Mutational study of a nanobody designed against a TOBE domain-containing protein

Target, a TOBE domain-containing protein from Hyphomicrobiales (possibly a single domain of it): MGEANFLPAKVSRTAGDEAEVETALGRAVLPAAAFVSGSPVDGQAVTLCIRPEHFRSAQADEPTVSLGRGRITGSAFFGTHHRCHVAADGMVLTAHLPQTETPDVGAELDLRLTADSIVVLQDGAGV

Starting nanobody: EVQLVESGGGLVQPGGSLRLSCAASGRTSSLRELGWFRQAPGQEREFVALILWYEPITDYSDSAKGRFTISRDNAKNTVYLQMNSLKPEDTGVYFCAAYSVGERVELYWGQGTQVTVSS

Predicted structure:
């Protein structure tokens, strides 16, 4: 498994082939297929697993969901992308931004992803 | 409500070691993720390490990798940070943070413990 972000969440609603999850940053609707261990369960504590390379700009050519906003606290250029640390409501996420961006430390970033790029880990708490 | 209390900070020489503890109390059944952050004077608070409470998953900042180890003892509701090969740039206040998933997703912070690495 490569580099990943782990974002605590709670299933706040299930409906059909979708589930709404709540994080410290807000709510997001995900496909039920993102839940790799089984069907979503109302009220279940879960963890969102998000790869840094899956973050997208607001101008992406595909539908995205926003997890909320964060602030860039560090950035390094790796030729094909910028590896950025983003502080969001007390947590730090790693995001890869396209080489065409000019990420500035201190700038805000909308934390957007395609919904199918998020993997939901269902905790084994109390098993 | 969750309360976090850090301990184990102090003065240490470069190359030395410290073990920080973060004891959680209150509604601890809802804990899902704990971590360590640090803040040097005049700097923003920075991520050091995290651990998932119910999964064998940890993560570290680039500066912590290879030198620091986060661990947990669920029976004691305690998270540890073993810090080895300490350098002057590791000086700062180390904060424990916890995500709890109860009725809402909540973030809690401890008061911090001072780590000073002096030559």
């Amino acid at each position: 498994m490569g580099e990943a972000n782990f974002l605590p969440a709670k299933v706040s609603r299930t409906a059909g082939d979708e589930a709404e999850v709540e994080t410290a940053l807000g709510r997001a609707v995900l496909p039920a297929a993102a839940f790799v261990s089984g069907s979503p369960v109302d009220g279940q504590a879960v963890t969102l697993c998000i790869r840094p390379e899956h973050f997208r700009s607001a101008q992406a050519d595909e539908p995205t969901v926003s997890l909320g906003r964060g602030r860039i606290t560090g950035s390094a250029f790796f030729g094909t992308h910028h590896r950025c640390h983003v502080a969001a409501d007390g947590m730090v996420l790693t995001a890869h931004l396209p080489q065409t961006e000019t990420p500035d430390v201190g700038a805000e970033l909308d934390l957007r992803l395609t919904a199918d790029s998020i993997v939901v880990l269902q905790d084994g708490a109390g098993v | 409500e969750v309360q976090l209390v850090e301990s184990g900070g102090g003065l240490v020489q470069p190359g030395g070691s410290l073990r920080l503890s973060c004891a959680a109390s209150g509604r601890t059944s809802s804990l899902r993720e704990l971590g360590w952050f640090r803040q040097a004077p005049g700097q923003e608070r920075e991520f050091v390490a995290l651990i998932l409470w119910y999964e064998p998953i940890t993560d570290y900042s680039d500066s912590a990798k290879g030198r620091f180890t986060i661990s947990r003892d669920n029976a004691k509701n305690t998270v540890y940070l073993q810090m080895n090969s300490l350098k002057p740039e590791d000086t700062g206040v180390y904060f424990c943070a916890a995500y709890s998933v109860g009725e809402r997703v909540e973030l809690y912070w401890g008061q911090g413990t001072q780590v000073t690495v002096s030559s």

Residues are numbered sequentially along each chain, not by an antibody scheme. The site lay mainly on the target's strands, where F6, P8, A45, M91 and V92 offered nonpolar surface, with A24 and G90 in adjoining loops and charges at K10, R83 and D123. The starting nanobody, the first lead, met it with all three CDRs and part of its framework. All structures and changes in binding reported here were predicted, not measured.

1. When E33Y, Y54M and Y99T were applied together, predicted binding went down. Binder E33 in CDR1 had touched target P8, Y99 in CDR3 had rested against target P8, A24 and M91, and Y54 in CDR2 had no consistent partner. The variant could not be placed reliably. Losing the ring at 99 was a plausible cause, but was not tested separately here.

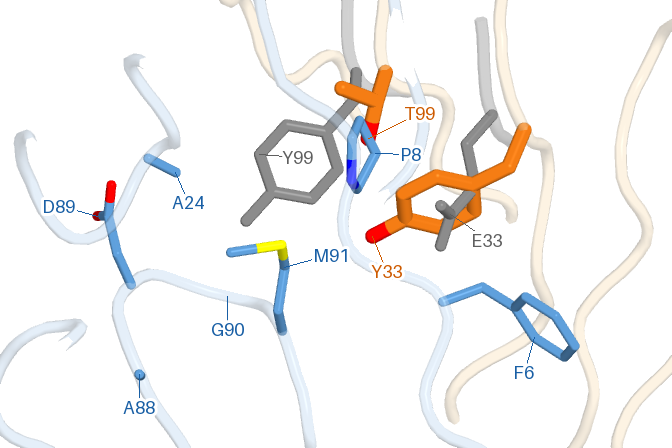
E33Y and Y99T near target P8, A24 and M91, with old side chains in gray, new ones in orange and target residues in blue. Here and below, any dashes link polar atoms that lie close in one sampled model; some don't hold up in repeat predictions, and the text doesn't count them.

2. Owing to V101G, the modelled complex weakened. This CDR3 valine had lain against target K10 and A45, and the glycine variant found no dependable binding position. Glycine probably gave up that packing while making the loop more flexible.

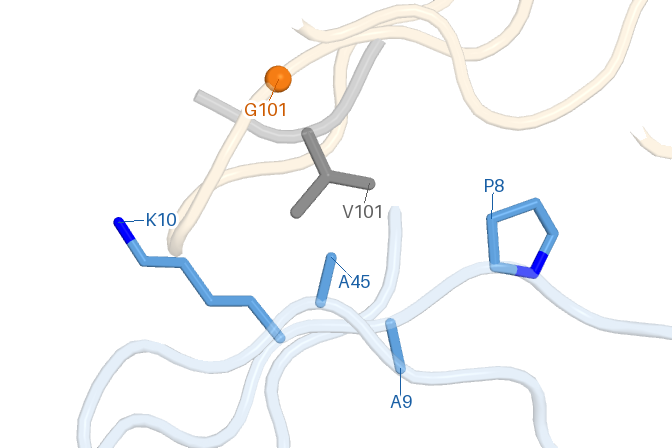
V101G, overlaid on the lead's pose, with target K10 and A45.

3. The change V105H loosened the binder's predicted hold. V105 in CDR3 had sat against target A9, T23 and A24. With histidine the docking became uncertain, suggesting that a polar ring suited these small residues less well than an aliphatic group.

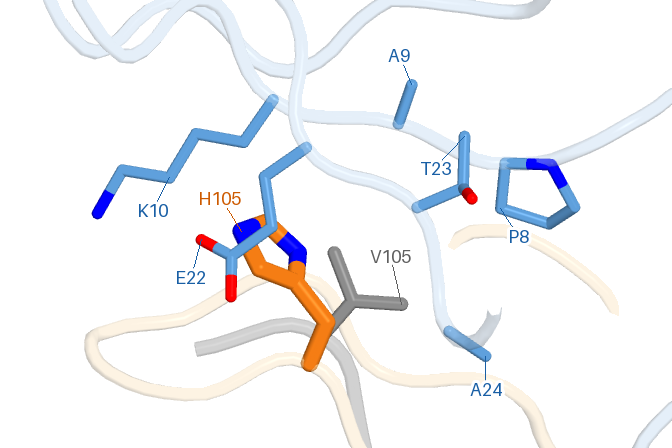
V105H, overlaid on the lead's pose, with target A9, T23 and A24.

4. With L52V and Y99M applied, binding was predicted to fall. L52 in CDR2 had contacted target F6, while Y99 covered target P8, A24 and M91. No reliable arrangement emerged. Both replacements were hydrophobic, so reach or shape may have mattered at one or both positions.

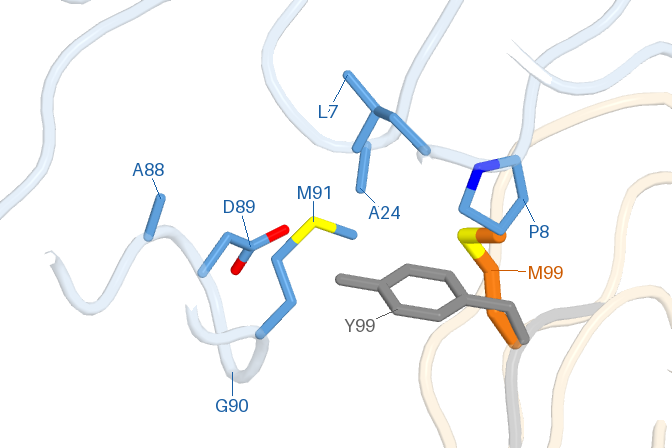
Y99M, overlaid on the lead's pose, with target P8, A24 and M91.

5. Owing to R32Q, E55H and V105L, the modelled complex strengthened, and this variant became the current lead. In CDR1, Q32 gave up arginine's salt bridge to target D123 but hydrogen-bonded to that residue and to the backbone of target A9 and V46, keeping contact with A45 and adding P8. An amide both donates and accepts hydrogen bonds, which suits exposed strand backbone. In CDR2, E55 had only grazed the target around D123, whereas H55 hydrogen-bonded to it and touched L121, perhaps also relieving repulsion between acids. L105 kept target T23 and exchanged A9 and A24 for P8. Elsewhere, binder Y54 reached target G124 and framework W109 left target G90. The gain could not be assigned to any one mutation.

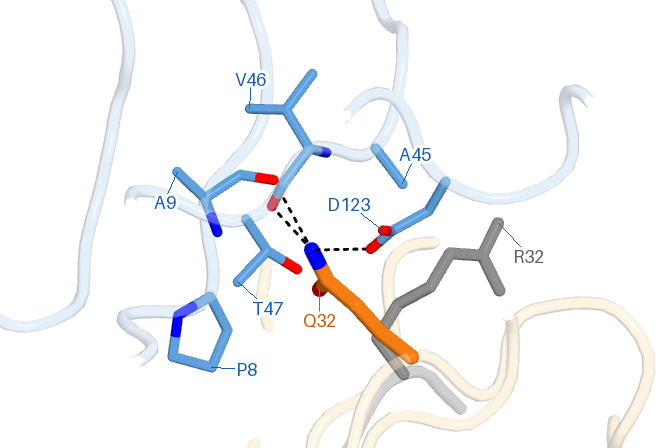
R32Q with target P8, A9, A45, V46 and D123.

6. The changes E33V, L105I and L107R made the predicted hold much looser. Binder E33 and L105 had both touched target P8, with L105 also on T23, while L107 in CDR3 had skimmed target D89 and G90. Although arginine might in principle pair with D89, the variant had no trustworthy pose, and the cause remained unresolved.

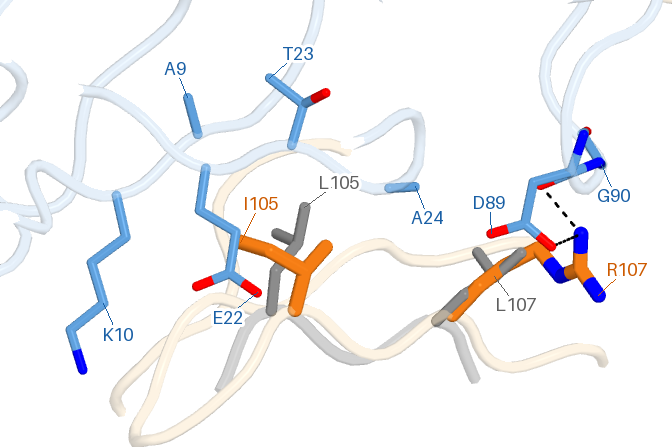
L105I and L107R with target T23, A24, D89 and G90.

7. When Y99T was applied alone, predicted binding dropped sharply. In the current lead, the tyrosine lay against target P8 and M91 and hydrogen-bonded to the backbone of D89. The threonine variant could not be docked with confidence. Threonine retains a hydroxyl, but presumably lacked the length and flat surface to serve both roles.

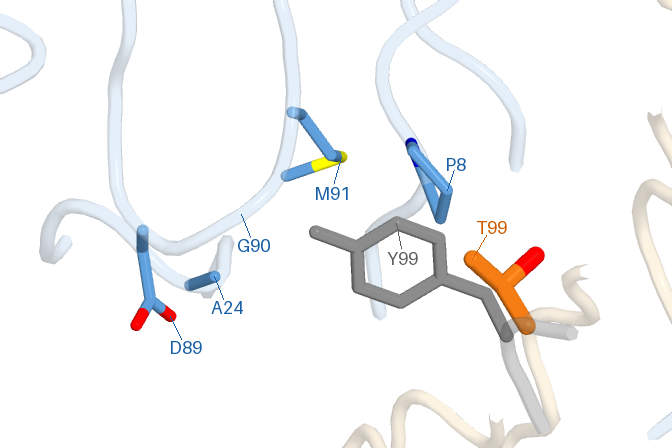
Y99T with target P8, D89 and M91.

8. Owing to H55F, the modelled complex weakened greatly. The binder's histidine had touched target L121 and hydrogen-bonded to D123, and its replacement left the binding position uncertain. Phenylalanine offers a ring without hydrogen-bonding atoms, so polarity beside the aspartate was probably important.

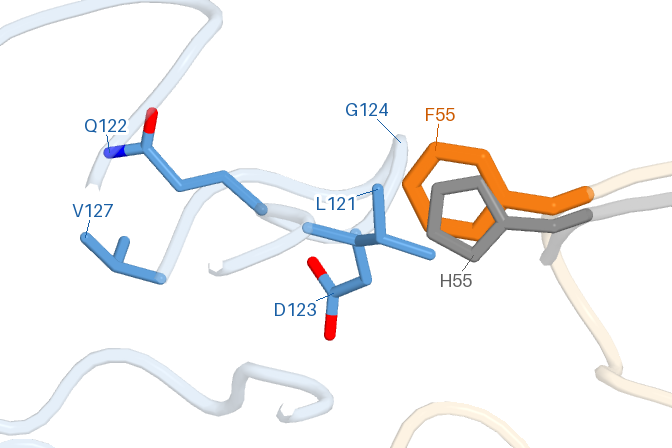
H55F with target L121, Q122 and D123.

9. The changes E103W and L107H loosened the predicted hold considerably. E103 in CDR3 had bonded to target K10 through its own backbone, and L107 had lightly brushed target D89 and G90. No convincing pose remained. Tryptophan could in principle keep a backbone bond, so the contacts did not explain the size of the loss.

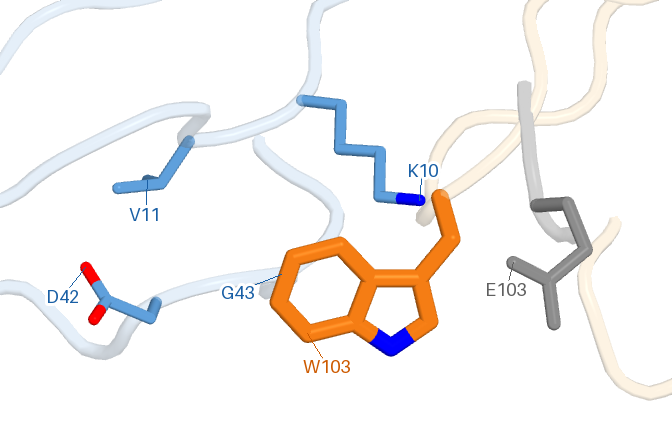
E103W, overlaid on the lead's pose, with target K10 and G43.

10. With E33Q and E103D applied, predicted binding went up, and the pair was carried into the current lead. Binder Q33 kept the contact with target P8 and added a hydrogen bond to the backbone of F6, plausibly because an amide can donate where a carboxylate cannot. D103 preserved the backbone bond to target K10. In the framework, F37 gained target G90, while K65 came near the similarly charged target R83. The new bond at 33 was a likely contributor, though neither mutation was tried alone.

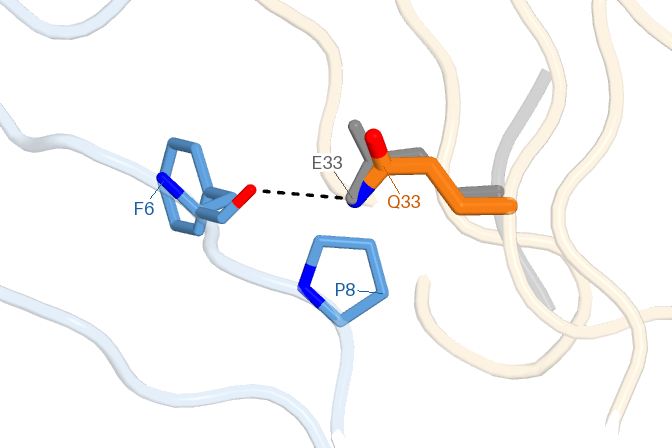
E33Q with target F6 and P8.

11. Owing to G102R and L105G, the modelled complex became far weaker. The backbone of binder G102 had bonded to target K10, and L105 had contacted target P8 and T23; neither replacement engaged the target consistently. Framework F37 and F47 also lost target G90 and V92, and E44 lost a salt bridge to target R71. Moving the glycine may have reshaped CDR3 and shifted the whole binder.

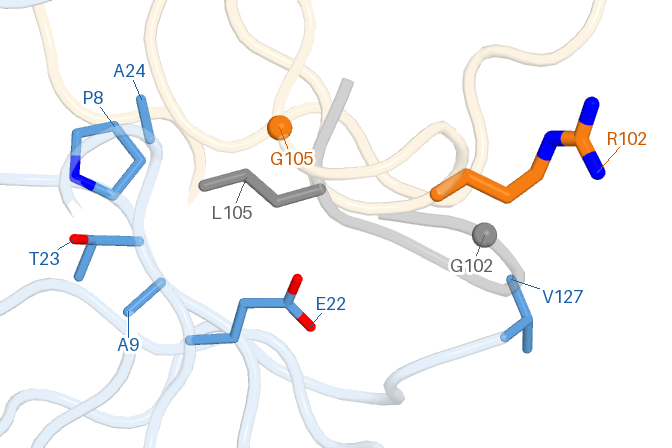
L105G and G102R with target P8, T23 and A24.

12. The change Q33F left the predicted hold far looser. The binder's glutamine had touched target P8 and bonded to the backbone of F6, whereas the phenylalanine variant had no reliable placement. Despite the nonpolar neighbours, this position appeared better served by a slender hydrogen-bond donor than by a ring.

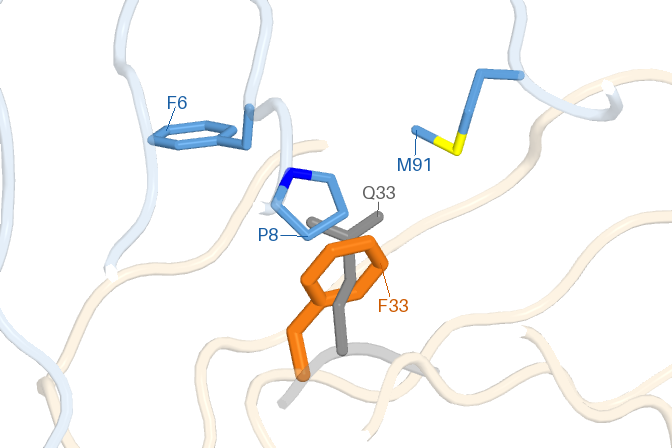
Q33F with target F6, P8 and M91.

13. When Y54N was applied, binding was predicted to rise, and the variant became the current lead. The CDR2 tyrosine had leaned on target D123 and G124; asparagine stayed against D123 and hydrogen-bonded to it. A short amide probably suited this acidic loop better. The gain came even though binder Q32 lost its own bond to D123 and H55 left target L121, while L105 picked up target A24.

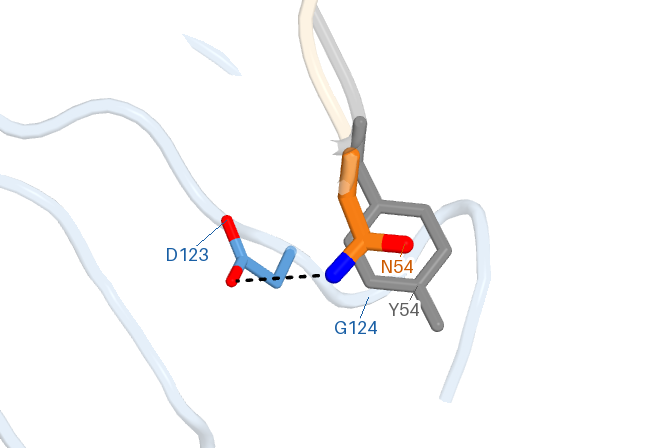
Y54N with target D123 and G124.

14. Owing to V101L and D103S, the modelled complex weakened markedly. Binder L101 still touched target K10 and A45, and S103 kept the backbone bond to K10. The losses lay elsewhere: binder G102 no longer bonded to target K10, Q32 left P8, and L105 left A24. The larger leucine may have displaced the loop, or removing the acid near K10 may have been costly.

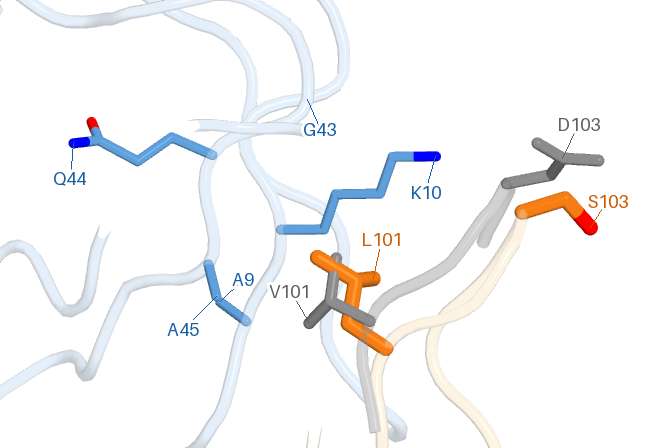
V101L and D103S with target K10 and A45.

15. The changes Y99A and L105I loosened the predicted hold. Binder A99 kept target P8 but lost A24 and the bond to the D89 backbone, while I105 exchanged target A24 for A9. Binder Q32 turned to target T47, giving up A45 and its bonds to the A9 and V46 backbone. New contacts from binder L50 to target F6 and from H55 to L121 apparently did not compensate. The result again suggested a role for tyrosine's reach, although isoleucine may have contributed.

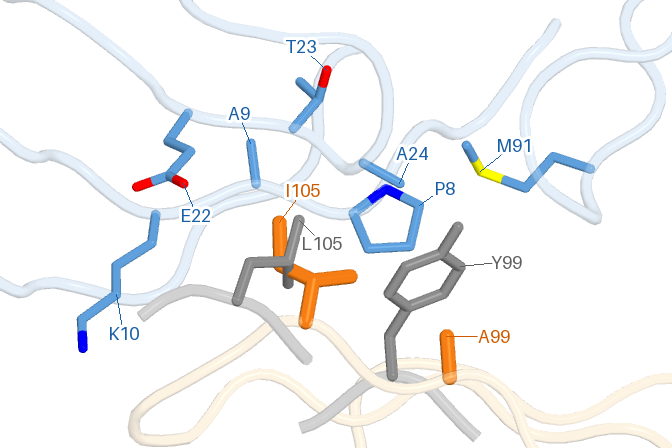
L105I and Y99A with target P8, A9, T23 and A24.

16. With L107V applied, predicted binding fell steeply. In the current lead, this CDR3 leucine rested on target D89 and G90, and the valine variant could not be positioned reliably. The shorter side chain, branched close to the backbone, may have failed to reach that surface or altered the loop's shape.

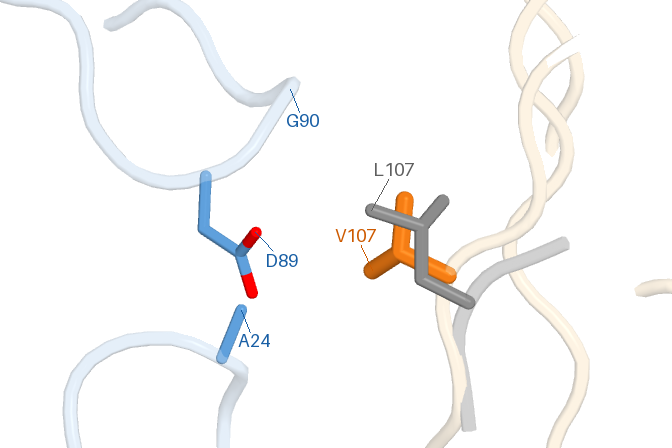
L107V with target D89 and G90.

17. Owing to Q33R, D59N and R104G, the modelled complex was much weaker. Binder R33 kept the contacts with target F6 and P8 and added a bond to the G90 backbone. N59 in CDR2 stayed on target F6 and gained a bond to the A4 backbone. Position 104 in CDR3 had only grazed target K10 and E22, and as glycine still brushed K10, while L105 lost target A24. These contacts did not account for so large a decline, and extra hydrogen bonds evidently did not guarantee a better prediction.

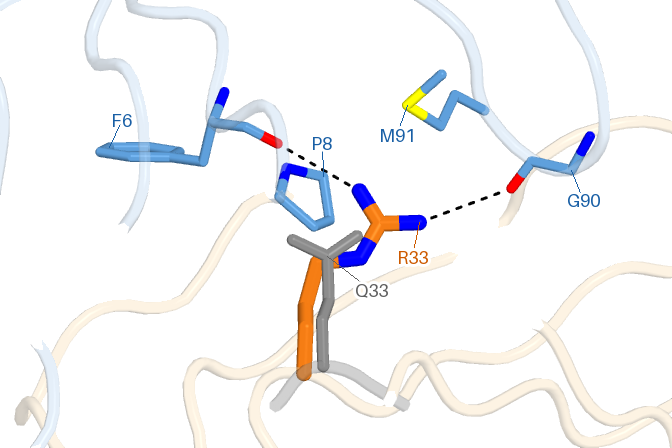
Q33R with target F6, P8 and G90.

The best design was that of step 13, carrying R32Q, E33Q, Y54N, E55H, E103D and V105L. It was predicted to bind far better than the starting nanobody, with a confidently modelled interface.

Final nanobody: EVQLVESGGGLVQPGGSLRLSCAASGRTSSLQQLGWFRQAPGQEREFVALILWNHPITDYSDSAKGRFTISRDNAKNTVYLQMNSLKPEDTGVYFCAAYSVGDRLELYWGQGTQVTVSS

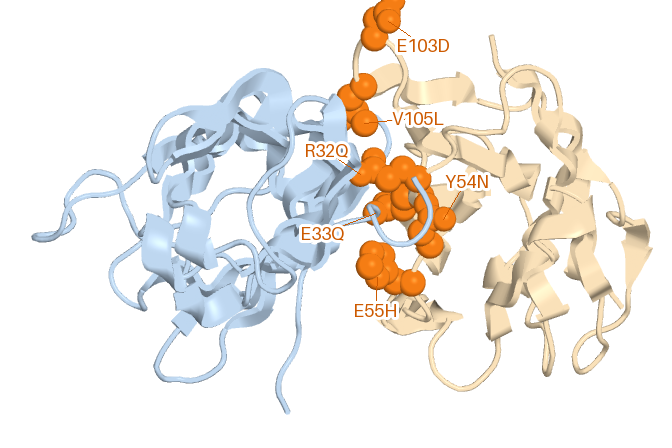
The final complex, with the target in pale blue, the binder in pale orange and side chains that differ from the start as orange spheres.

Overall, the predictions favored nonpolar packing around target P8, combined with hydrogen bonds to the target's backbone and to D123. In CDR1, this meant glutamines at 32 and 33, bonding to the backbone of target A9, V46 and F6. In CDR2, it meant polar N54 and H55 beside target D123, with L52 and I57 against F6. In CDR3, Y99 spanned target P8, A24 and the D89 backbone, mid-sized aliphatic V101, L105 and L107 covered the nearby surface, and the backbone of G102 and D103 held target K10. Framework F37, F47 and W109 lay over target G90 to V92, while E44 and D62 paired with target R71 and R83, although these framework positions were never varied.

Single mutations argued against phenylalanine at 33 or 55, histidine at 105, and shortening the side chain at 99, 101 or 107. Every variant that replaced Y99 or L107 was predicted to bind less well, as was the combination that altered G102. The predictions thus favored keeping the shape of CDR3 and placing uncharged hydrogen-bond donors beside the target's exposed backbone and acidic loop.